# A minibinder for a Caulobacter HTH iclR-type domain-containing protein

The binder covers a mostly helical surface, rich in leucine, alanine and glycine and bordered by charged residues. The target is an HTH iclR-type domain-containing protein from Caulobacter, possibly just one domain of it.

Target sequence: MDVRSTLARHHLDVGADYVLRSAGLLSSVFDGDILRGLVFLTALRLSEHAPQDACGERPVRLTAIARSLGLPIETTRRHLLKLQRDGFTLRAAGGGVIARIPERPDIAEAMAANSANLARLSATLELAPAG

Starting binder: DDSEKISPEEFEDIEKSFREFLEELFEILEEGVEKGLSEKEVMKKVSKKASKFKKKFPKHGSFIKILIKFSKGFAAAIYKKLRR

Backbone model:
């Protein structure tokens, strides 16, 4: 068996494990509504790269979230409304969505588990030494 | 809406089918390298298998589509490395 082929297969398997474990954590937090969990995580991820507004927040556009996930805009809006009702998001003063992590032990535990899950993925993929 | 929720049993079925799809995907990549196929030709074959995977779970098409998007990104990156 070719060494490159074996390594590529391993990377694919580890990537699949990460995705499935993360989906499982989202399912536990969002009572099986994995898409709503993915909408929330996408808002969080996109905010890391969004410009700061005058209030120091990093709001994200609904359309950017929908585009990133490949979801219809109306599906994304519906999930964002539920997320807002449940305290996961806020509306920015100047427009856009601000992702908030509610102060709940189950969410804190899920976030810690997902951080460990990400650490396993990173360690296995062995990115360039600059990383 | 409760129709968008994925039960534990459904999730296990999706996980099993997703791993089977990934096995088929990797076989396509290996065959593509062996035959010298272009990335475009390989990704067309990947897309065809992805469509069959999606049809297995019509209730959860949006979630499956996200899994497929992930898989296609990985497949393209892997194929570039395997060809070199």
């Amino acid at each position: 068996m070719d060494v490159r082929s074996t390594l590529a297969r391993h990377h694919l398997d580890v990537g699949a494990d990460y995705v499935l474990r993360s989906a499982g954590l989202l399912s536990s937090v969002f009572d099986g509504d994995i898409l709503r969990g993915l909408v929330f995580l996408t808002a969080l991820r996109l905010s890391e790269h969004a410009p700061q507004d005058a209030c120091g927040e990093r709001p994200v556009r609904l359309t950017a979230i929908a585009r990133s996930l490949g979801l219809p805009i109306e599906t994304t809006r519906r999930h964002l409304l539920k997320l807002q009702r449940d305290g996961f998001t806020l509306r920015a003063a100047g427009g856009g969505v601000i992702a908030r992590i509610p102060e709940r032990p189950d969410i804190a535990e899920a976030m810690a588990a997902n951080s460990a899950n990400l650490a396993r993925l990173s360690a296995t993929l062995e990115l360039a030494p600059a990383g | 809406d409760d129709s968008e929720k994925i039960s534990p049993e459904e999730f296990e079925d999706i996980e099993k089918s997703f791993r089977e799809f990934l096995e088929e995907l990797f076989e396509i990549l290996e065959e593509g390298v062996e035959k010298g196929l272009s990335e475009k030709e390989v990704m067309k074959k990947v897309s065809k298998k992805a469509s069959k995977f999606k049809k297995k779970f019509p209730k959860h098409g949006s979630f499956i589509k996200i899994l497929i998007k992930f898989s296609k990104g990985f497949a393209a990156a892997i194929y570039k490395k395997l060809r070199r």

The 84-residue binder meets this surface with its N-terminal loop and helices 1 and 3. Every structure and binding verdict here comes from computation, not experiment. Each round mutates the parent sequence, the best design so far. Mutations made together share one verdict, so explanations are inferences.

## Round 1: E4N/I78D

Problem: The binder's loop residue E4 pairs with target R78 and hydrogen-bonds to H79; in helix 3, I78 touches target L12. Is E4N/I78D predicted to bind less well than the parent sequence?

Solution: Yes, less well. N4 only rests against target H79, and D78 meets A8 instead. Losing a salt bridge and putting charge on a hydrophobic face may both cost.

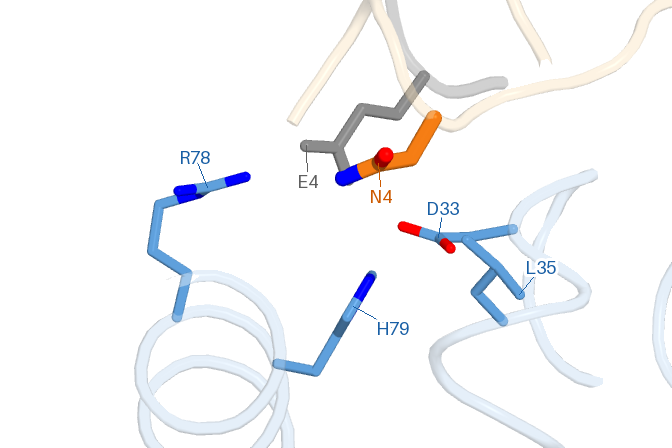
E4N near target D33, R78 and H79, with the old side chain gray, the new one orange and the target blue. Only one of the repeated predictions is pictured each time, with dashes for its possible hydrogen bonds; the description keeps to bonds found in a majority of the models.

## Round 2: E4G/K69W/F74Y

Problem: Besides E4, this changes helix 3, where K69 hydrogen-bonds to the target's S68 backbone and F74 covers its L12 and G15. Does E4G/K69W/F74Y enhance predicted binding?

Solution: No, it diminishes it. Y74 keeps those neighbours, but G4 and W69 find no lasting partner, suggesting that the lost polar bonds matter.

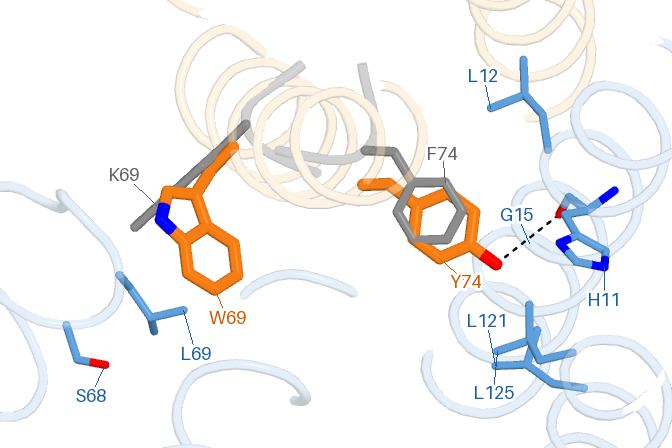
F74Y and K69W near target L12, G15 and S68.

## Round 3: I6V/L82M

Problem: In the loop, I6 bonds backbone to backbone with target G32; in helix 3, L82 contacts target R4 and A8. What verdict would you expect for I6V/L82M?

Solution: Favourable; predicted binding goes up. V6 keeps the bond and adds target I34, a plausible hydrophobic gain, while M82 retains only A8. This becomes the parent sequence.

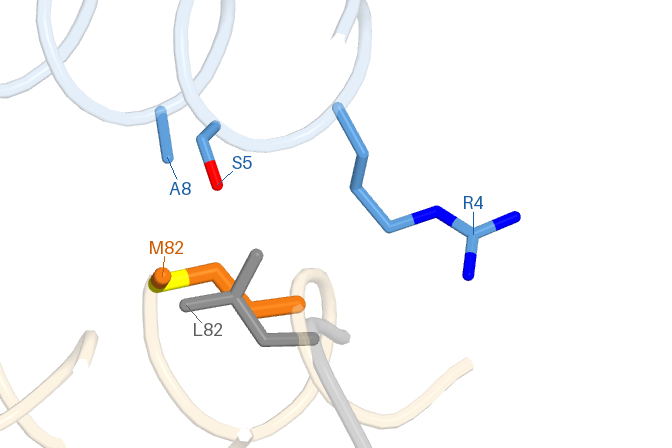
L82M near target R4, S5 and A8.

## Round 4: E23L/M82W

Problem: In helix 1, E23 forms a salt bridge with target R9, close to D13. M82 touches target A8. Is E23L/M82W predicted to bind less well?

Solution: Yes, far less well. L23 only grazes target R9. W82 spreads over target R4, S5 and A8, but binder I78 leaves L12, so the bulky ring may displace helix 3.

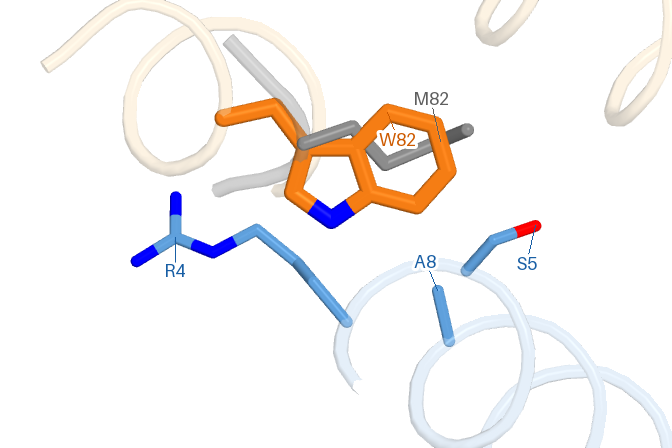
M82W near target R4, S5 and A8.

## Round 5: E15M/E23A/M82F

Problem: E15, in helix 1, lies against target L20; E23 and M82 meet target R9 and A8. Does E15M/E23A/M82F enhance predicted binding?

Solution: No, it falls sharply. M15 keeps target L20 and F82 touches L7 and A8, but A23 loses contact. Binder R19 also releases target D17, and two missing salt bridges could explain the drop.

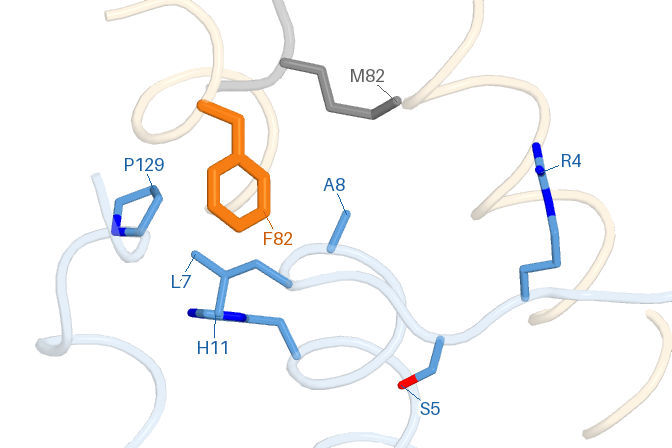
M82F near target L7, A8 and H11.

## Round 6: E4R/E23R/F63L

Problem: E4 and E23 each pair with a target arginine, while F63, in helix 3, covers target A23 and I34. What is your verdict on E4R/E23R/F63L?

Solution: Unfavourable; modelled binding goes down. Both salt bridges vanish, and L63 reaches only target I34. The new arginines are probably repelled by the target's own.

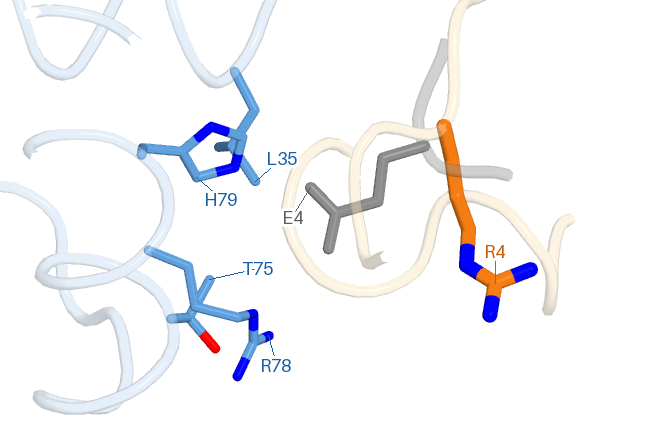
E4R near target T75, R78 and H79.

## Round 7: V6A/F63M

Problem: V6 and F63 both touch target I34, and F63 also reaches A23. Is V6A/F63M expected to bind less well?

Solution: Yes, much less well. A6 keeps only its backbone bond, M63 misses target A23, and binder E4 loses its salt bridge. The smaller side chains likely leave this patch underfilled.

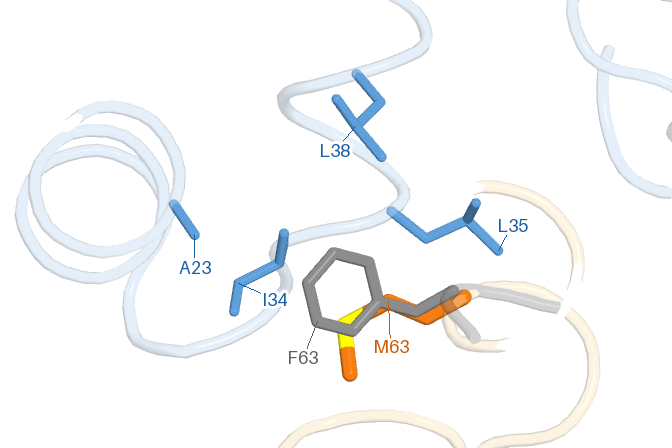
F63M near target A23, I34, L35 and L38.

## Round 8: R19Y/M82V

Problem: R19, in helix 1, pairs with target D17 and leans on L20; M82 touches target A8. Does R19Y/M82V enhance predicted binding?

Solution: No, it diminishes it. V82 trades target A8 for R4. Y19 keeps target L20 but has no charge to offer D17, a likely cost.

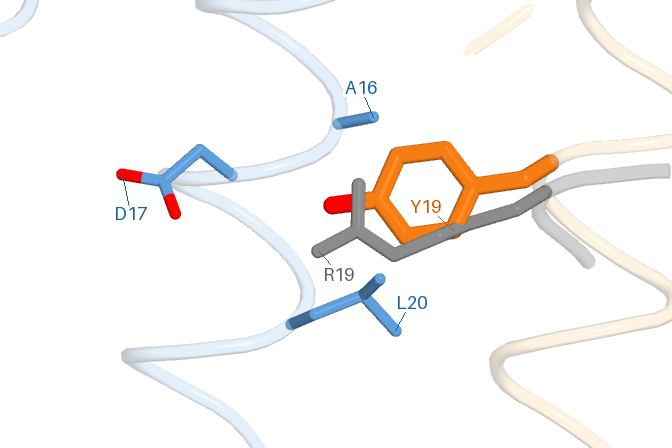
R19Y near target A16, D17 and L20.

## Round 9: R19K/F70Y

Problem: R19 pairs with target D17, and F70, in helix 3, sits on target V19. How would you judge R19K/F70Y?

Solution: Unfavourable; computed binding goes down. K19 keeps target L20 but not the salt bridge, and Y70 loses contact. Arginine's reach may matter, and a hydroxyl may suit the nonpolar patch poorly.

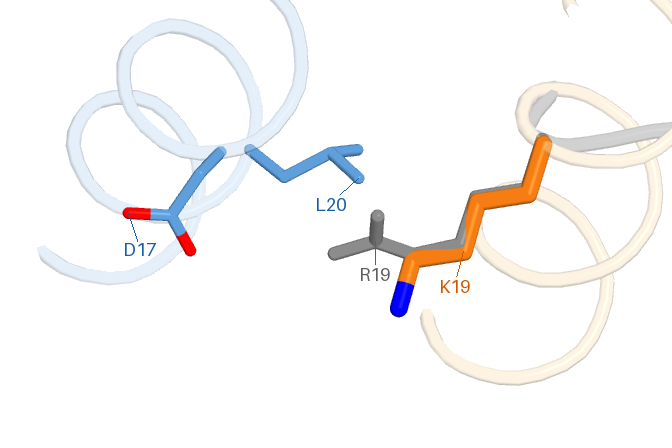
R19K near target D17 and L20.

## Round 10: S62Y/I66A/M82D

Problem: Along helix 3, S62 touches target L35, I66 meets L38 and L71, and M82 meets A8. Is S62Y/I66A/M82D predicted to bind less well?

Solution: Yes, less well. Y62 adds target L71, but A66 and D82 lose their partners. One added contact apparently cannot replace two hydrophobic side chains.

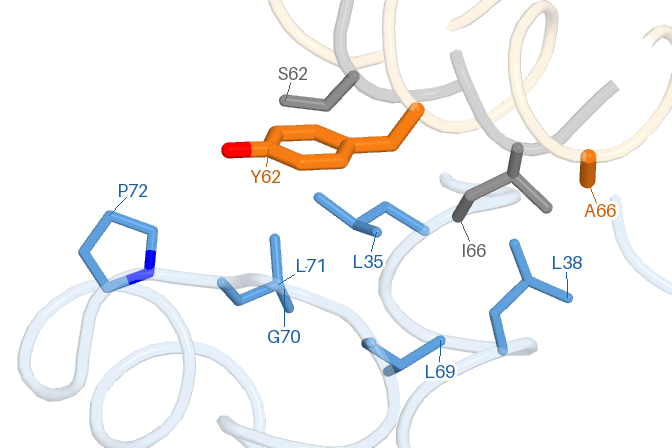
S62Y and I66A near target L35, L38 and L71.

## Round 11: V6Y/F18Y/F26Q

Problem: V6 holds target G32 and I34. In helix 1, F18 covers target A16 and L20, and F26 covers S5, A8, R9 and L12. Does V6Y/F18Y/F26Q enhance modelled binding?

Solution: No, it drops steeply. Y18 keeps its contacts, but Y6 loses the backbone bond, and Q26 gains hydrogen bonds while leaving target L12. The loop's rearranged contacts and reduced hydrophobic cover may both contribute.

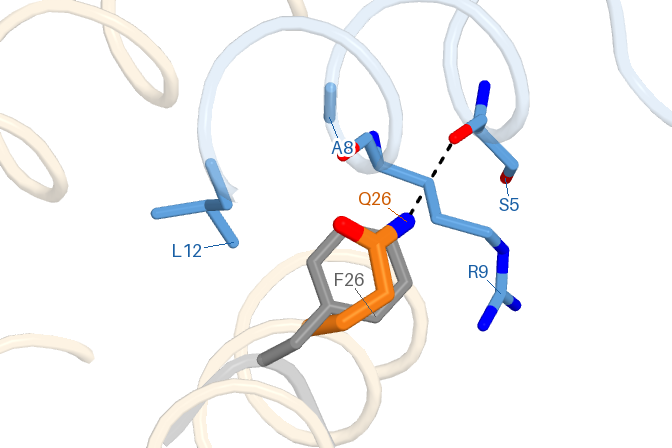
F26Q near target S5, A8, R9 and L12.

## Round 12: D1N/F26H

Problem: The terminal D1 just brushes target K82, and F26 spans target S5 to L12. What is your verdict on D1N/F26H?

Solution: Neutral; predicted binding is about flat, so the parent sequence stays. N1 hydrogen-bonds to target K82, and H26 to S5. Unlike glutamine, histidine keeps target L12, perhaps explaining why it is tolerated.

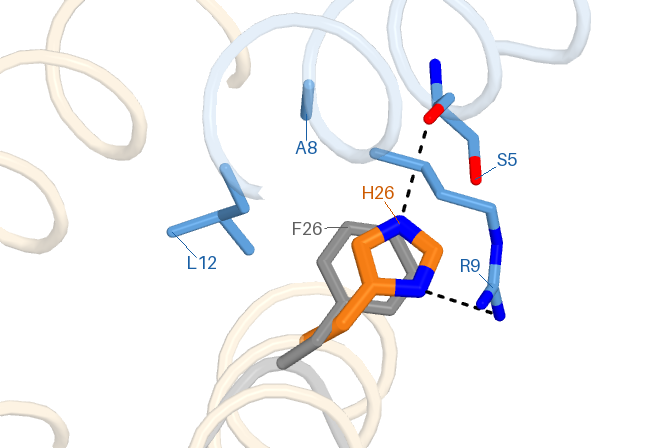
F26H near target S5, A8, R9 and L12.

## Round 13: E15A/I66F/F74L

Problem: E15 touches target L20, I66 meets L38 and L71, and F74 rests on G15. Is E15A/I66F/F74L predicted to bind less well?

Solution: No, it is predicted to bind better, and becomes the parent sequence. A15 keeps target L20, F66 touches V19, L38 and L69, and L74 meets L12. Binder F18 and L67 also reach target V19, suggesting a snugger hydrophobic centre.

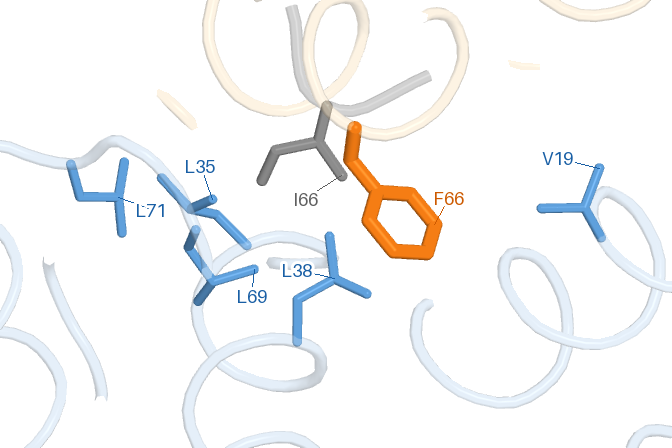
I66F near target V19, L38, L69 and L71.

## Round 14: E23Q/F63W

Problem: E23 pairs with target R9, and F63 covers target A23 and I34. Does E23Q/F63W enhance predicted binding?

Solution: No, it is essentially unaltered, and neither mutation is kept. Q23 hydrogen-bonds to target R9, while W63 touches I34 and L35. A polar partner and a large ring seem adequate substitutes.

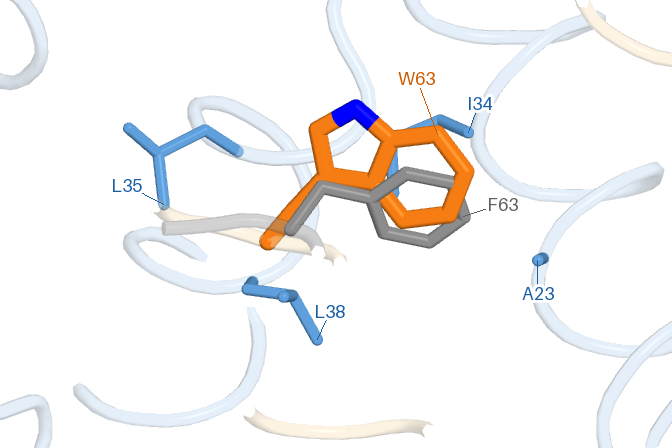
F63W near target A23, I34, L35 and L38.

## Round 15: F70M/R83F

Problem: F70 now touches target G15, V19 and L121; R83, late in helix 3, skims target R4. How would you judge F70M/R83F?

Solution: Strongly unfavourable; predicted binding plunges. Neither new residue holds a contact, and binder F66 and L67 lose target V19. The F70 ring may support the whole cluster.

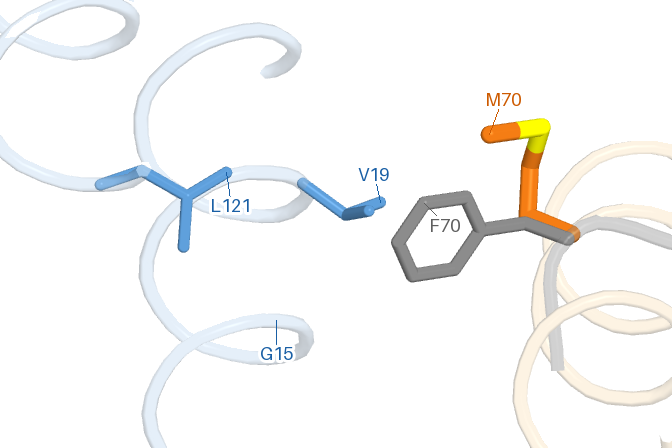
F70M near target G15, V19 and L121.

## Round 16: S3D/F26L

Problem: S3, in the loop, has no lasting partner, while F26 covers target S5, A8, R9 and L12. Is S3D/F26L predicted to bind less well?

Solution: No, predicted binding improves, and both mutations are kept. D3 touches target L35; L26 retains A8, R9 and L12, and binder E30 takes over S5. Leucine may fit more easily, though the contacts don't clearly explain the gain.

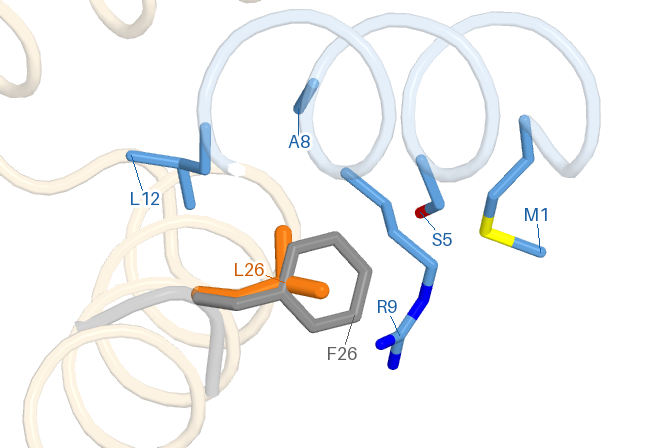
F26L near target S5, A8, R9 and L12.

## The final design

The best design carries S3D/I6V/E15A/F26L/I66F/F74L/L82M. It is predicted to bind far better than the starting design, with a confidently modelled interface.

Final binder: DDDEKVSPEEFEDIAKSFREFLEELLEILEEGVEKGLSEKEVMKKVSKKASKFKKKFPKHGSFIKFLIKFSKGLAAAIYKKMRR

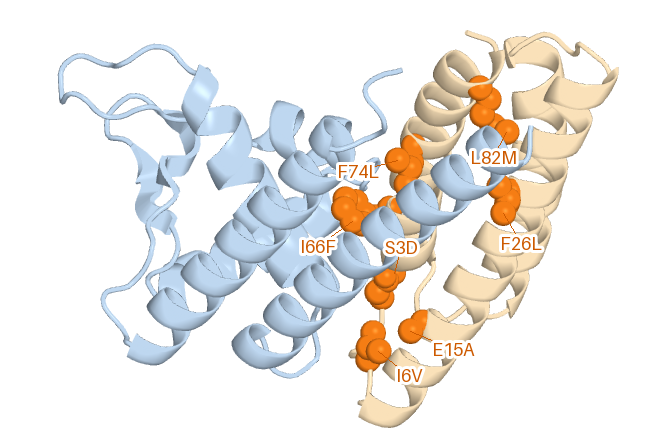
The final complex, with the target pale blue, the binder pale orange and the changed side chains as orange spheres.

## What this target wants

The predictions favour a hydrophobic centre: binder F18, F66, L67 and F70 around target V19 and L38; L26, L74, I78 and M82 along target A8 and L12; and V6, F11 and a large aromatic at 63 against target I34. Position 6 also supplies the backbone bond to target G32.

At the rim, they favour arginine at 19 for target D17, glutamate or glutamine at 23 for target R9, and an acidic N-terminal loop near target R78, whose partner in the final model is binder D1.

They disfavour designs that reverse these charges, replace F70, shrink 63 or 66, put aspartate at 78 or 82, or place a ring at 82. Each of these changes came with other mutations, so its individual effect remains uncertain.